# Mutational analysis of a nanobody designed against a Sporomusaceae protein

The target is a putative Se/S carrier protein-like domain-containing protein from Sporomusaceae.

Target sequence: MTAGVKSSGTEHYDWLISFASVHQAIKAEKILVQAGIKVTAMPTPREIDISCGQCLLIAAGDEAAAFKLFAAGQVRWAKLYRRTLAQGPGGPVKIYERVSENTQL

Starting nanobody, numbered sequentially along the chain: DVQLVESGGGLVQAGGSLRLSCAASGFTFKVPLEYWGRQAPGKGREWVSGILTPLNIIAYASSVKGRFTISRDNAKNTLYLQMNNLKPEDTALYYCARLVLSGGYIDYWGQGTQVTVSS

Computed backbone of the complex, before any changes:
């Protein structure tokens, strides 16, 4: 599997973003899609205790553009997590590390 | 080769008006955000106003809201900043910028045009 895994500096993590509300997550998704940034909407992972039930996933390297667009669009994001794939006893598991929190919600 | 060229700066008395232009050329990529920034002597860069093409959002810094108006002429690929009721604290090098997404993230800036507001 080594040939398919590679080779970019961002291959082993991506970003999960939570929002003040479902409405803010939908607004954020529309902004990113219309700007041409690949985004995946997903339910809040069970490993994370947040009030909003919808999060967005973006690739590593897209965060600078995404947050600049959120600022210009006045998107009320809540928390930013780095998501990594780690090896667990039963195979790969996802690890979430909170890297930032918006204190102006 | 992409280029942003600002014009319309100059010396003006307080209370006066100026209209800045930013002509763009060579951009073949999606440009979701076009904006004006400024840098006063001895200070960092300050965001002034922008047009976000997604959802067609126009935003202003609080220090200029009500006095400055951003607009764009799509046919001329030109961004404008109408500055009214100018104050000495508006003195700065004004530059336009574009956020481009082409396999990554790139922020392009022009060279800037000087605006000097005398009291």
């Amino acid at each position: 599997m080594t040939a398919g895994v590679k080779s970019s500096g961002t291959e082993h993590y991506d970003w999960l973003i939570s929002f003040a509300s479902v409405h803010q997550a939908i607004k954020a998704e529309k902004i990113l899609v219309q700007a041409g940034i690949k985004v995946t909407a997903m339910p809040t992972p069970r490993e994370i205790d947040i009030s909003c039930g919808q999060c967005l996933l973006i690739a590593a390297g897209d965060e600078a553009a995404a947050f600049k667009l959120f600022a210009a669009g006045q998107v009320r994001w809540a928390k930013l997590y780095r998501r990594t794939l780690a090896q667990g006893p039963g195979g790969p598991v996802k690890i979430y590390e909170r890297v930032s929190e918006n204190t102006q919600l | 080769d992409v280029q942003l060229v600002e014009s319309g700066g100059g010396l003006v008395q307080a209370g006066g008006s100026l209209r800045l232009s930013c002509a763009a050329s060579g951009f073949t990529f999606k440009v979701p955000l076009e904006y004006w920034g400024r840098q006063a002597p001895g200070k960092g860069r300050e965001w002034v106003s922008g047009i976000l093409t997604p959802l067609n959002i126009i935003a202003y810094a609080s220090s200029v809201k009500g006095r400055f108006t951003i607009s764009r002429d799509n046919a001329k690929n030109t961004l404008y900043l109408q500055m009214n009721n100018l104050k000495p604290e508006d003195t700065a090098l004004y530059y336009c910028a574009r956020l481009v997404l082409s396999g990554g993230y790139i922020d392009y800036w022009g060279q800037g045009t000087q605006v000097t507001v005398s009291s």

All structures and binding effects described here, however plausible, are computed rather than measured.

## 1. L101R

The L101R mutant is predicted to bind far less strongly than the starting nanobody. Leu101 in CDR3 lies against target Ala35 and Ile37, whereas the arginine mutant has no reliable placement on the target. In this setting, leucine probably supplies nonpolar cover that a charged side chain cannot replace. The starting design remains the current lead.

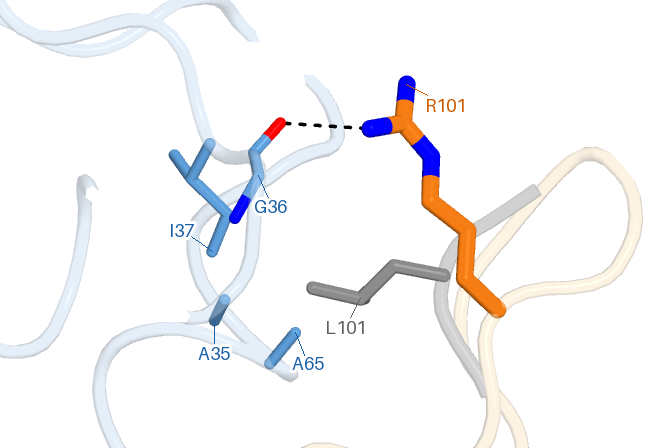
L101R near target Ala35, Gly36, Ile37 and Ala65, with the old side chain gray, the new one orange and target residues blue. In every panel, a dashed line is a polar contact in that particular model; some don't hold up in repeat predictions, and the text doesn't count them.

## 2. L52I+P54R+A59Y

When L52I+P54R+A59Y is introduced into the current lead, predicted binding improves. In CDR2, Ile52 keeps leucine's contacts with target Ile31 and Ala72. Arg54 trades proline's packing against target Ile31, Gln34 and Ala35 for a hydrogen bond to Gln34. Tyr59 rests against target Ala72 and Gln74, where alanine only grazed Ala72.

Framework Trp47 also gains contact with target Lys68 and Ala72, while binder Leu55 loses its backbone hydrogen bond to target Gln34. Broader coverage around Ala72 may explain the gain, although this mutant does not separate the mutations. It becomes the current lead.

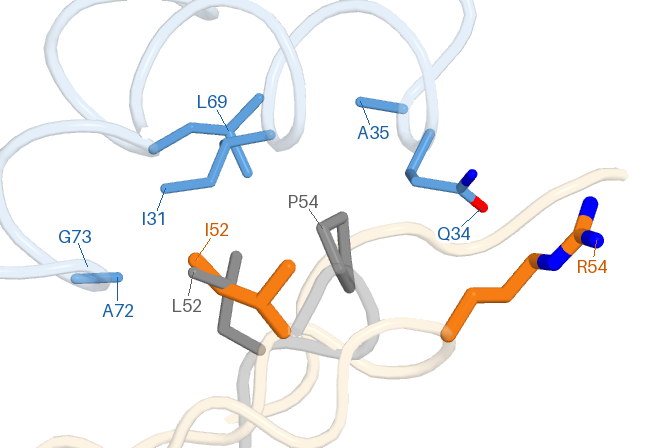
L52I and P54R with target Ile31, Gln34, Ala35 and Ala72.

## 3. I58T+Y105W

For I58T+Y105W, the modelled interface binds better. Binder Ile58 only brushes target Gln74, whereas Thr58 forms a backbone hydrogen bond to it. In CDR3, Tyr105 lies against target Ala65 and Lys68; Trp105 instead spans Ala35, Ile37 and Ala65 and hydrogen-bonds to Asp62. An indole, with its broad face and NH donor, suits a nonpolar patch bordered by an acid, but either mutation could be responsible. Binder Leu101 meanwhile loses contact with target Ala35, and binder Tyr35 with target Lys68. Both mutations are carried forward.

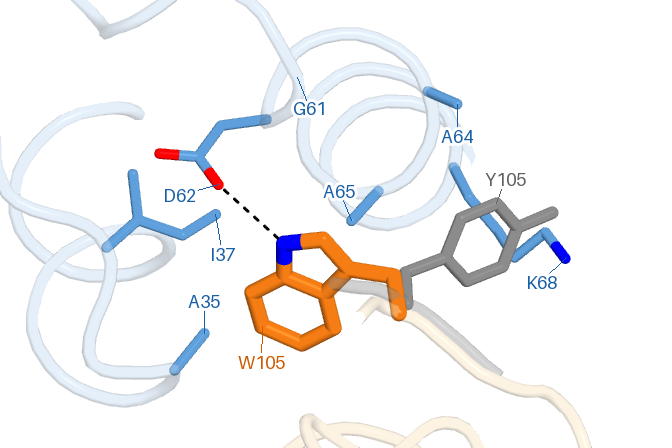
Y105W with target Ala35, Ile37, Asp62, Ala65 and Lys68.

## 4. P32Y+I52H+R54Y

The computed effect of P32Y+I52H+R54Y is a much weaker interaction. In the current lead, CDR1 Pro32 meets target Ala35 and makes a backbone hydrogen bond to Gln34. Binder Ile52 sits against target Ile31, Gln34 and Ala72, while binder Arg54 is peripheral. The mutant yields no dependable complex and is dropped. Aromatic rings may crowd positions 32 and 52, but the cause is not isolated.

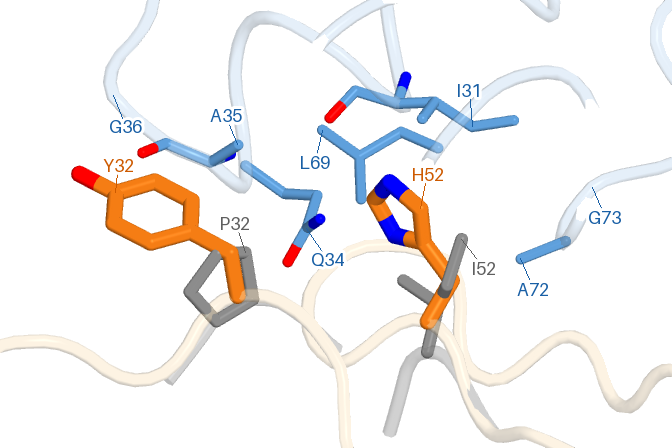
I52H and P32Y overlaid on the current lead's pose, near target Ile31, Gln34, Ala35 and Ala72.

## 5. K30Q+L33Y

K30Q+L33Y makes predicted binding much weaker. Before mutation, binder Lys30 touches target Ala35, and binder Leu33 lies against the target helix at Lys68 and Ala72. No bound arrangement is reliably found afterwards. Tyrosine may be too long for leucine's place, though the glutamine could also contribute. Neither CDR1 mutation is kept.

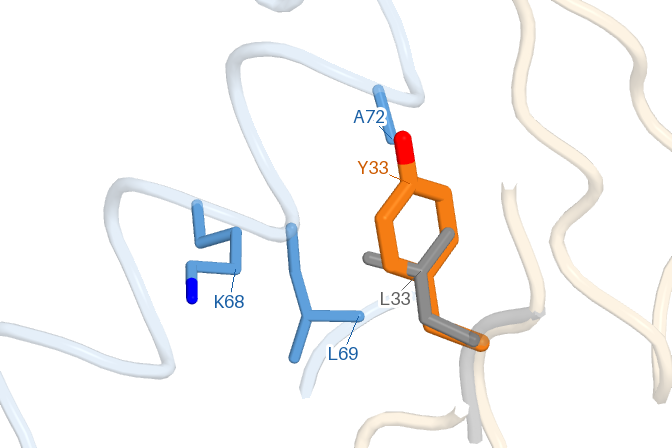
L33Y overlaid on the current lead's pose, beside target Lys68, Leu69 and Ala72.

## 6. L55D

The L55D mutant is expected to bind far less strongly. Leu55 in CDR2 covers target Lys30, Ile31 and Gln34, and the mutant has no well-defined binding mode. Despite the nearby target lysine, a short, charged aspartate probably cannot reproduce leucine's nonpolar fit against Ile31. Leucine stays.

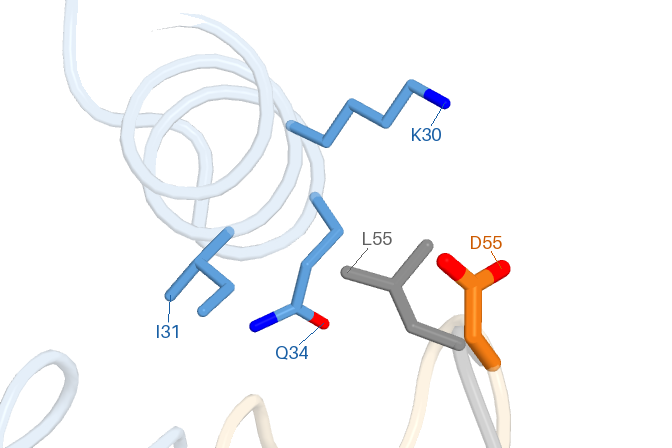
L55D superimposed on the current lead's pose, with target Lys30, Ile31 and Gln34.

## 7. L101R

When L101R is introduced into the current lead, modelled binding improves. Leu101 has no persistent target contact in this background, and Arg101 forms a salt bridge with target Asp62.

The same mutation is strongly unfavorable in the starting design, where leucine covers target Ala35 and Ile37. Binder Trp105 now covers that patch, which plausibly frees position 101 to pair with the acid. A mutation's value can thus depend on its neighbors. This mutant becomes the current lead.

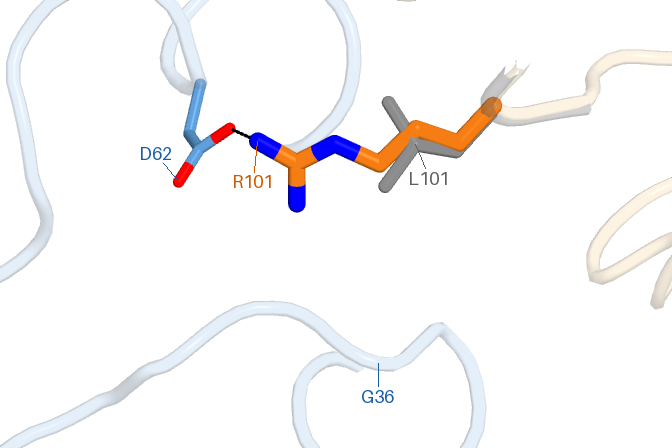
L101R with target Gly36 and Asp62.

## 8. I57L+L99W

For I57L+L99W, the interface is predicted to bind far worse. In the current lead, CDR2 Ile57 contacts target Ile31 and CDR3 Leu99 contacts target Ala65. The mutant cannot be positioned with confidence and is set aside. Tryptophan may be too bulky against the helix, or the altered branching at 57 may spoil the fit.

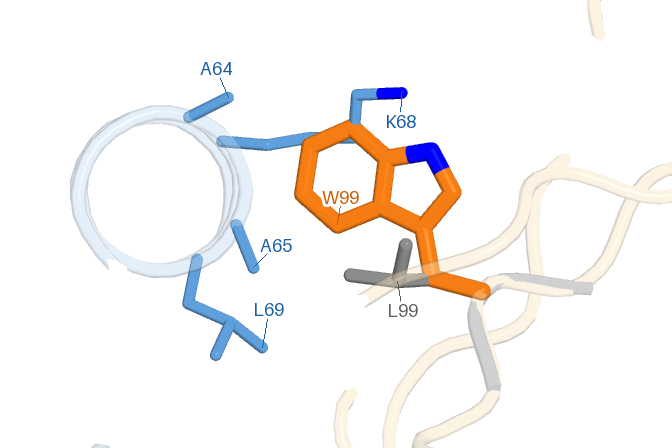
L99W overlaid on the current lead's pose, near target Ala64, Ala65, Lys68 and Leu69.

## 9. R54G+I106F

R54G+I106F leaves the predicted strength of the interaction about the same. Binder residue 54 only skims target Gln34 as either arginine or glycine, and CDR3 residue 106 makes no lasting contact in either form. Both positions appear tolerant, even though binder Ile52 loses contact with target Gln34, and binder Trp105 with target Ala35. The current lead is unchanged.

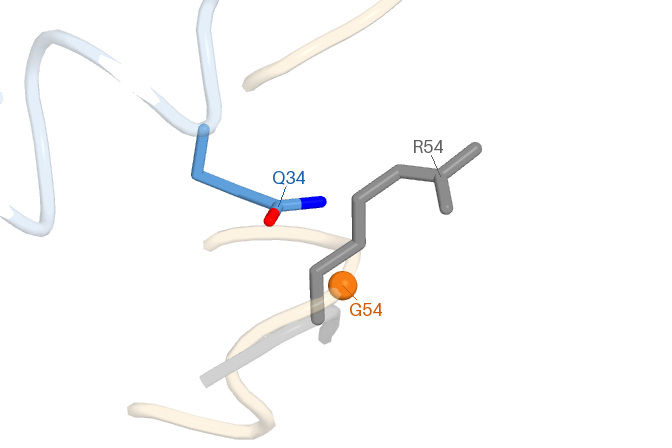
R54G beside target Gln34.

## 10. V31T

V31T makes computed binding much weaker. Binder Val31 has no consistent contact with the target, yet the mutant gives no credible complex, so the contacts do not explain the result. One possibility is that valine supports the shape of CDR1 in a way the similarly sized but polar threonine cannot. Valine is retained.

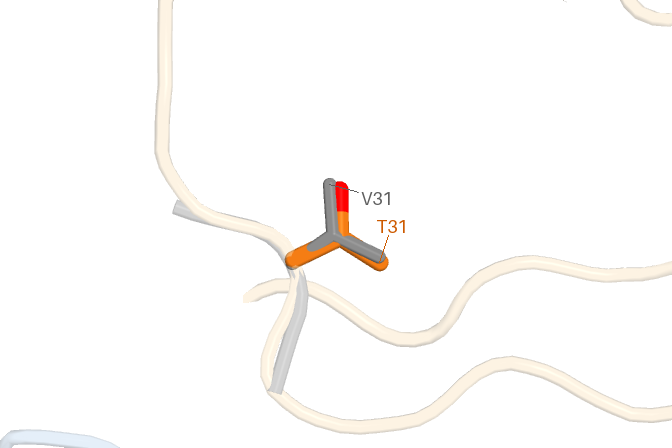
V31T overlaid on the current lead's pose, with no target residue close enough to draw.

## 11. I52Y

The I52Y mutant is predicted to bind far less strongly. Binder Ile52 sits among target Ile31, Gln34, Leu69 and Ala72. Tyr52 keeps these partners, reaches Gly73 and hydrogen-bonds to the target backbone at Leu69 and Gly73.

Elsewhere, binder Leu33 and Arg54 gain contacts, but Leu33 and Trp47 lose target Lys68, and binder Ile57 loses target Ile31. The larger ring may shift the surrounding interface at a cost that its new hydrogen bonds do not repay. Isoleucine stays.

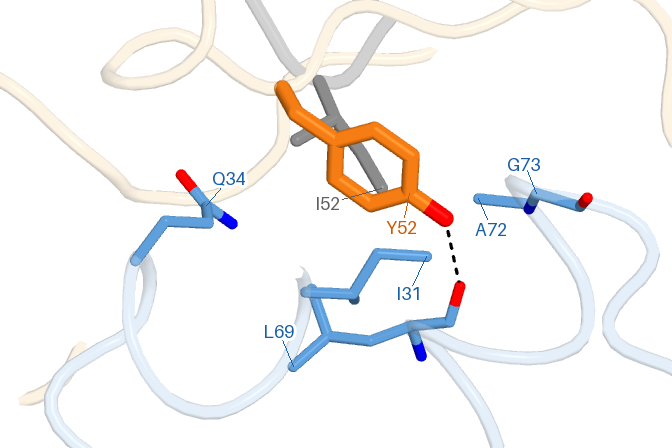
I52Y among target Ile31, Gln34, Leu69, Ala72 and Gly73.

## 12. Y59A

When Y59A is introduced into the current lead, predicted binding weakens. Ala59 still touches target Ala72 and Gln74, presumably over less surface than the tyrosine ring. Target Lys68 loses contact with binder Trp47 and gains it with binder Leu99. This reversion isolates one mutation from mutant 2 and supports a contribution from Tyr59, which is kept.

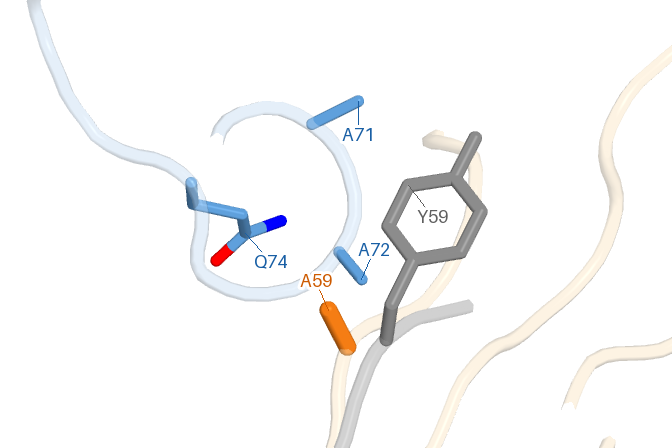
Y59A with target Ala71, Ala72 and Gln74.

## 13. L33N+Y59F

For L33N+Y59F, the modelled interface binds far worse. Binder Leu33 and Tyr59 both meet target Ala72, and they reach Lys68 and Gln74, respectively. The mutant has no trustworthy bound structure and is discarded. Because phenylalanine preserves the ring at 59, the polar asparagine at 33 is the likelier cause, but neither is tested alone.

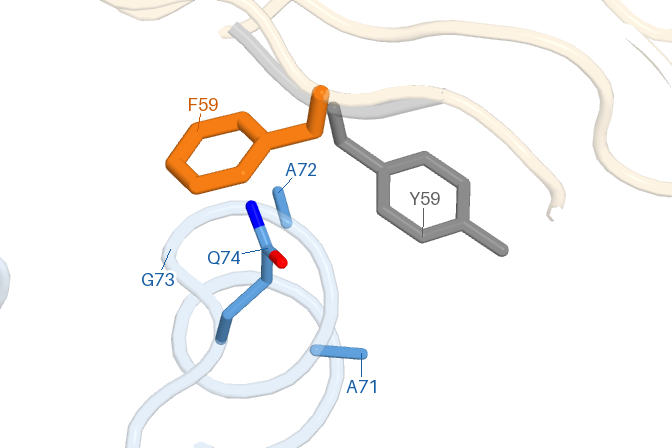
Y59F superimposed on the current lead's pose, near target Ala71, Ala72, Gly73 and Gln74.

## 14. S102D

S102D has essentially no effect on the computed interaction. Neither serine nor aspartate at this CDR3 position engages the target steadily, which probably explains why the added charge is tolerated. The mutation is not adopted.

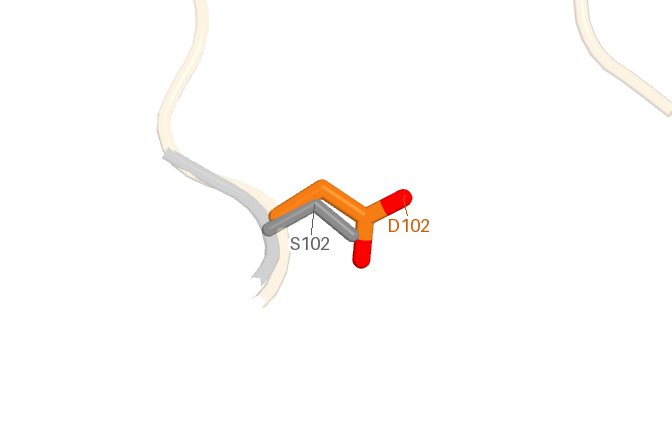
S102D, with no target residue near enough to be shown.

## 15. K30R

K30R makes no appreciable difference to predicted binding. Binder Lys30 only grazes target Gln34, and arginine does the same. The exchange preserves a long, positively charged side chain at the edge of the interface, consistent with the neutral result. The current lead keeps lysine.

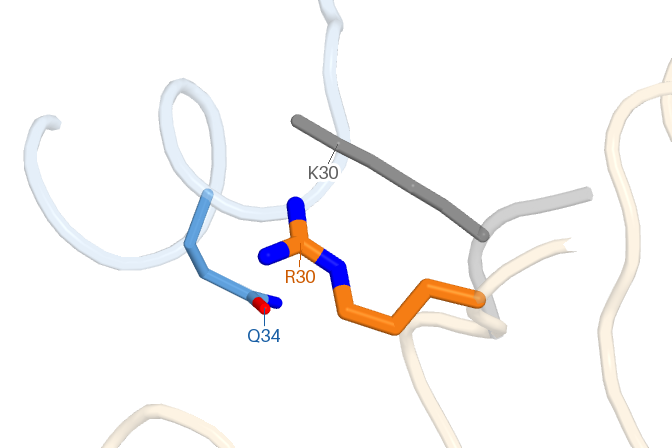
Binder mutation K30R beside target Gln34.

## 16. I57A+T58I

The I57A+T58I mutant is expected to bind far less strongly. Shortening binder Ile57 to alanine removes its contact with target Ile31, and reverting Thr58 to isoleucine coincides with loss of the backbone hydrogen bond to target Gln74. Binder Ile52 also loses target Ala72, and binder Trp105 loses target Ala35, while contacts around target Lys68 rearrange. This stretch of CDR2 seems to help seat the wider interface, though the two effects are not separated. Neither mutation is kept.

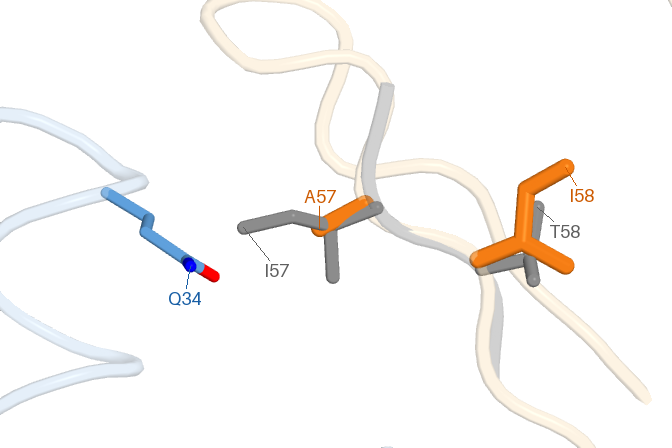
I57A and T58I near target Gln34, with the current lead overlaid on the mutant's pose.

## 17. L55F

When L55F is introduced into the current lead, modelled binding is greatly weakened. Binder Leu55 rests against target Ile31 and Gln34, whereas the mutant's placement is uncertain. Since both aspartate and phenylalanine fare poorly here, the site probably depends on leucine's size and shape as well as its hydrophobicity. Leucine is retained.

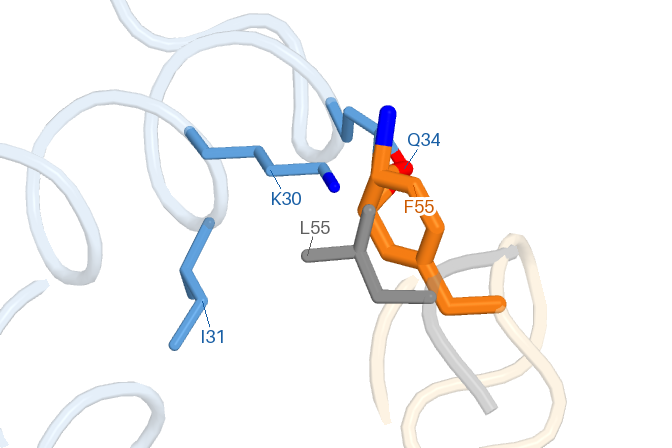
L55F with target Lys30, Ile31 and Gln34.

## 18. P32L+R101Q+W105F

For P32L+R101Q+W105F, the interface is predicted to bind far worse. Binder Leu32 keeps proline's contact with target Ala35 but lacks the backbone hydrogen bond to Gln34. Neutral Gln101 gives up the salt bridge with target Asp62 and only brushes Ala35 and Gly36. Phe105 retains target Ile37 and Ala65 but loses Ala35 and, having no ring NH, the hydrogen bond to Asp62. These lost polar interactions plausibly underlie the decline, in unknown shares. The current lead stands.

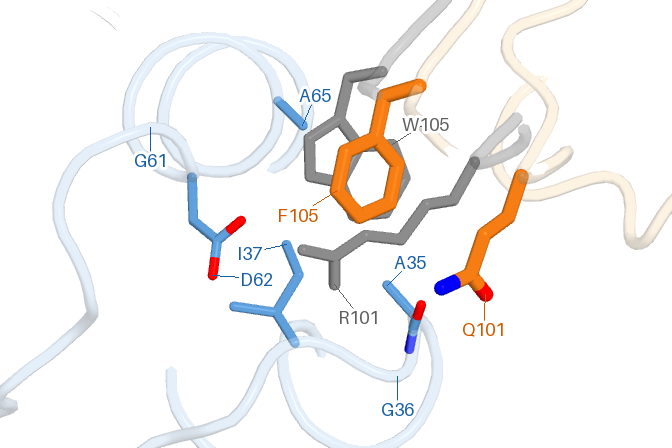
W105F and R101Q with target Ala35, Gly36, Ile37, Asp62 and Ala65.

## 19. P32Y+L33K

The predicted effect of P32Y+L33K is a much weaker interaction. Binder Pro32 and Leu33 bridge the target's helices, from Gln34 and Ala35 to Lys68 and Ala72, and no convincing complex emerges once they are replaced. Tyrosine may distort CDR1, and lysine may be repelled by target Lys68. Neither mutation is adopted.

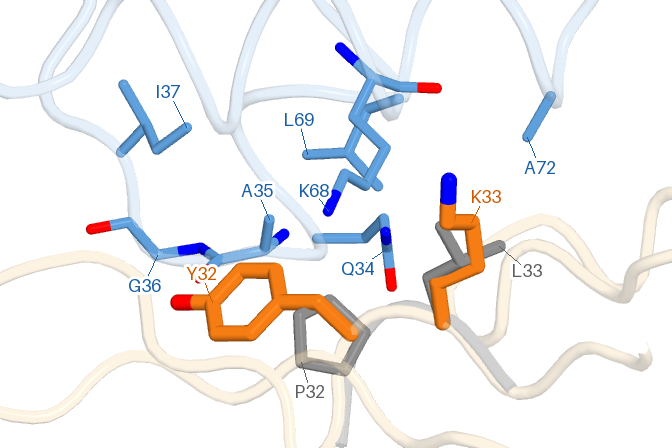
P32Y and L33K overlaid on the current lead's pose, near target Gln34, Ala35, Lys68 and Ala72.

## Final design and target preferences

The best design is mutant 7, which carries L52I+P54R+I58T+A59Y+L101R+Y105W relative to the start. It is predicted to bind far better than the starting nanobody, with moderate confidence in the modelled interface.

Final sequence: DVQLVESGGGLVQAGGSLRLSCAASGFTFKVPLEYWGRQAPGKGREWVSGIITRLNITYYASSVKGRFTISRDNAKNTLYLQMNNLKPEDTALYYCARLVRSGGWIDYWGQGTQVTVSS

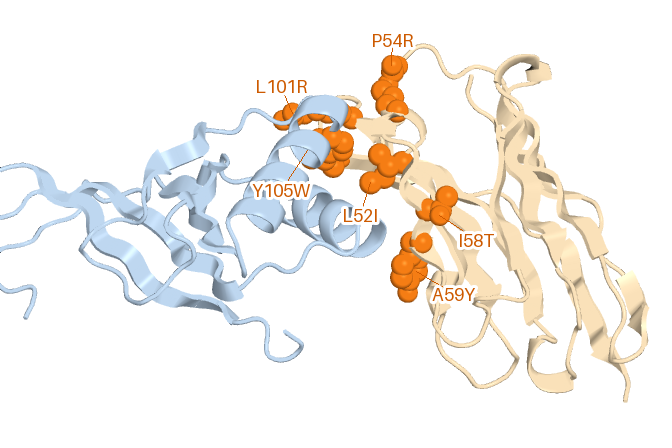
The final complex, with the target pale blue, the binder pale orange and side chains that differ from the start as orange spheres.

The predictions favor medium-sized aliphatic side chains against the helical surface formed by target Ile31, Ala65, Leu69 and Ala72. Binder Leu33, Ile52, Leu55, Ile57 and Leu99 supply them, with the clearest evidence at 52 and 55, which are mutated singly. Large aromatics are favored on either side: framework Trp47 and Tyr59 near target Ala72, and Trp105 over target Ala35, Ile37 and Ala65.

The favored polar contacts are backbone hydrogen bonds from binder Pro32 to target Gln34 and from binder Thr58 to target Gln74, and a salt bridge from binder Asp107 to target Lys68. Target Asp62 pairs with binder Trp105 and Arg101, although the arginine appears to help only once another residue covers the adjacent nonpolar patch.

The predictions disfavor tyrosine at binder position 52, aspartate or phenylalanine at 55, alanine at 59 and threonine at 31. Combined mutants also argue, less directly, against replacing binder Pro32, Leu33, Ile57 or Leu99. The substitutions K30R, R54G+I106F and S102D are tolerated but offer no predicted gain.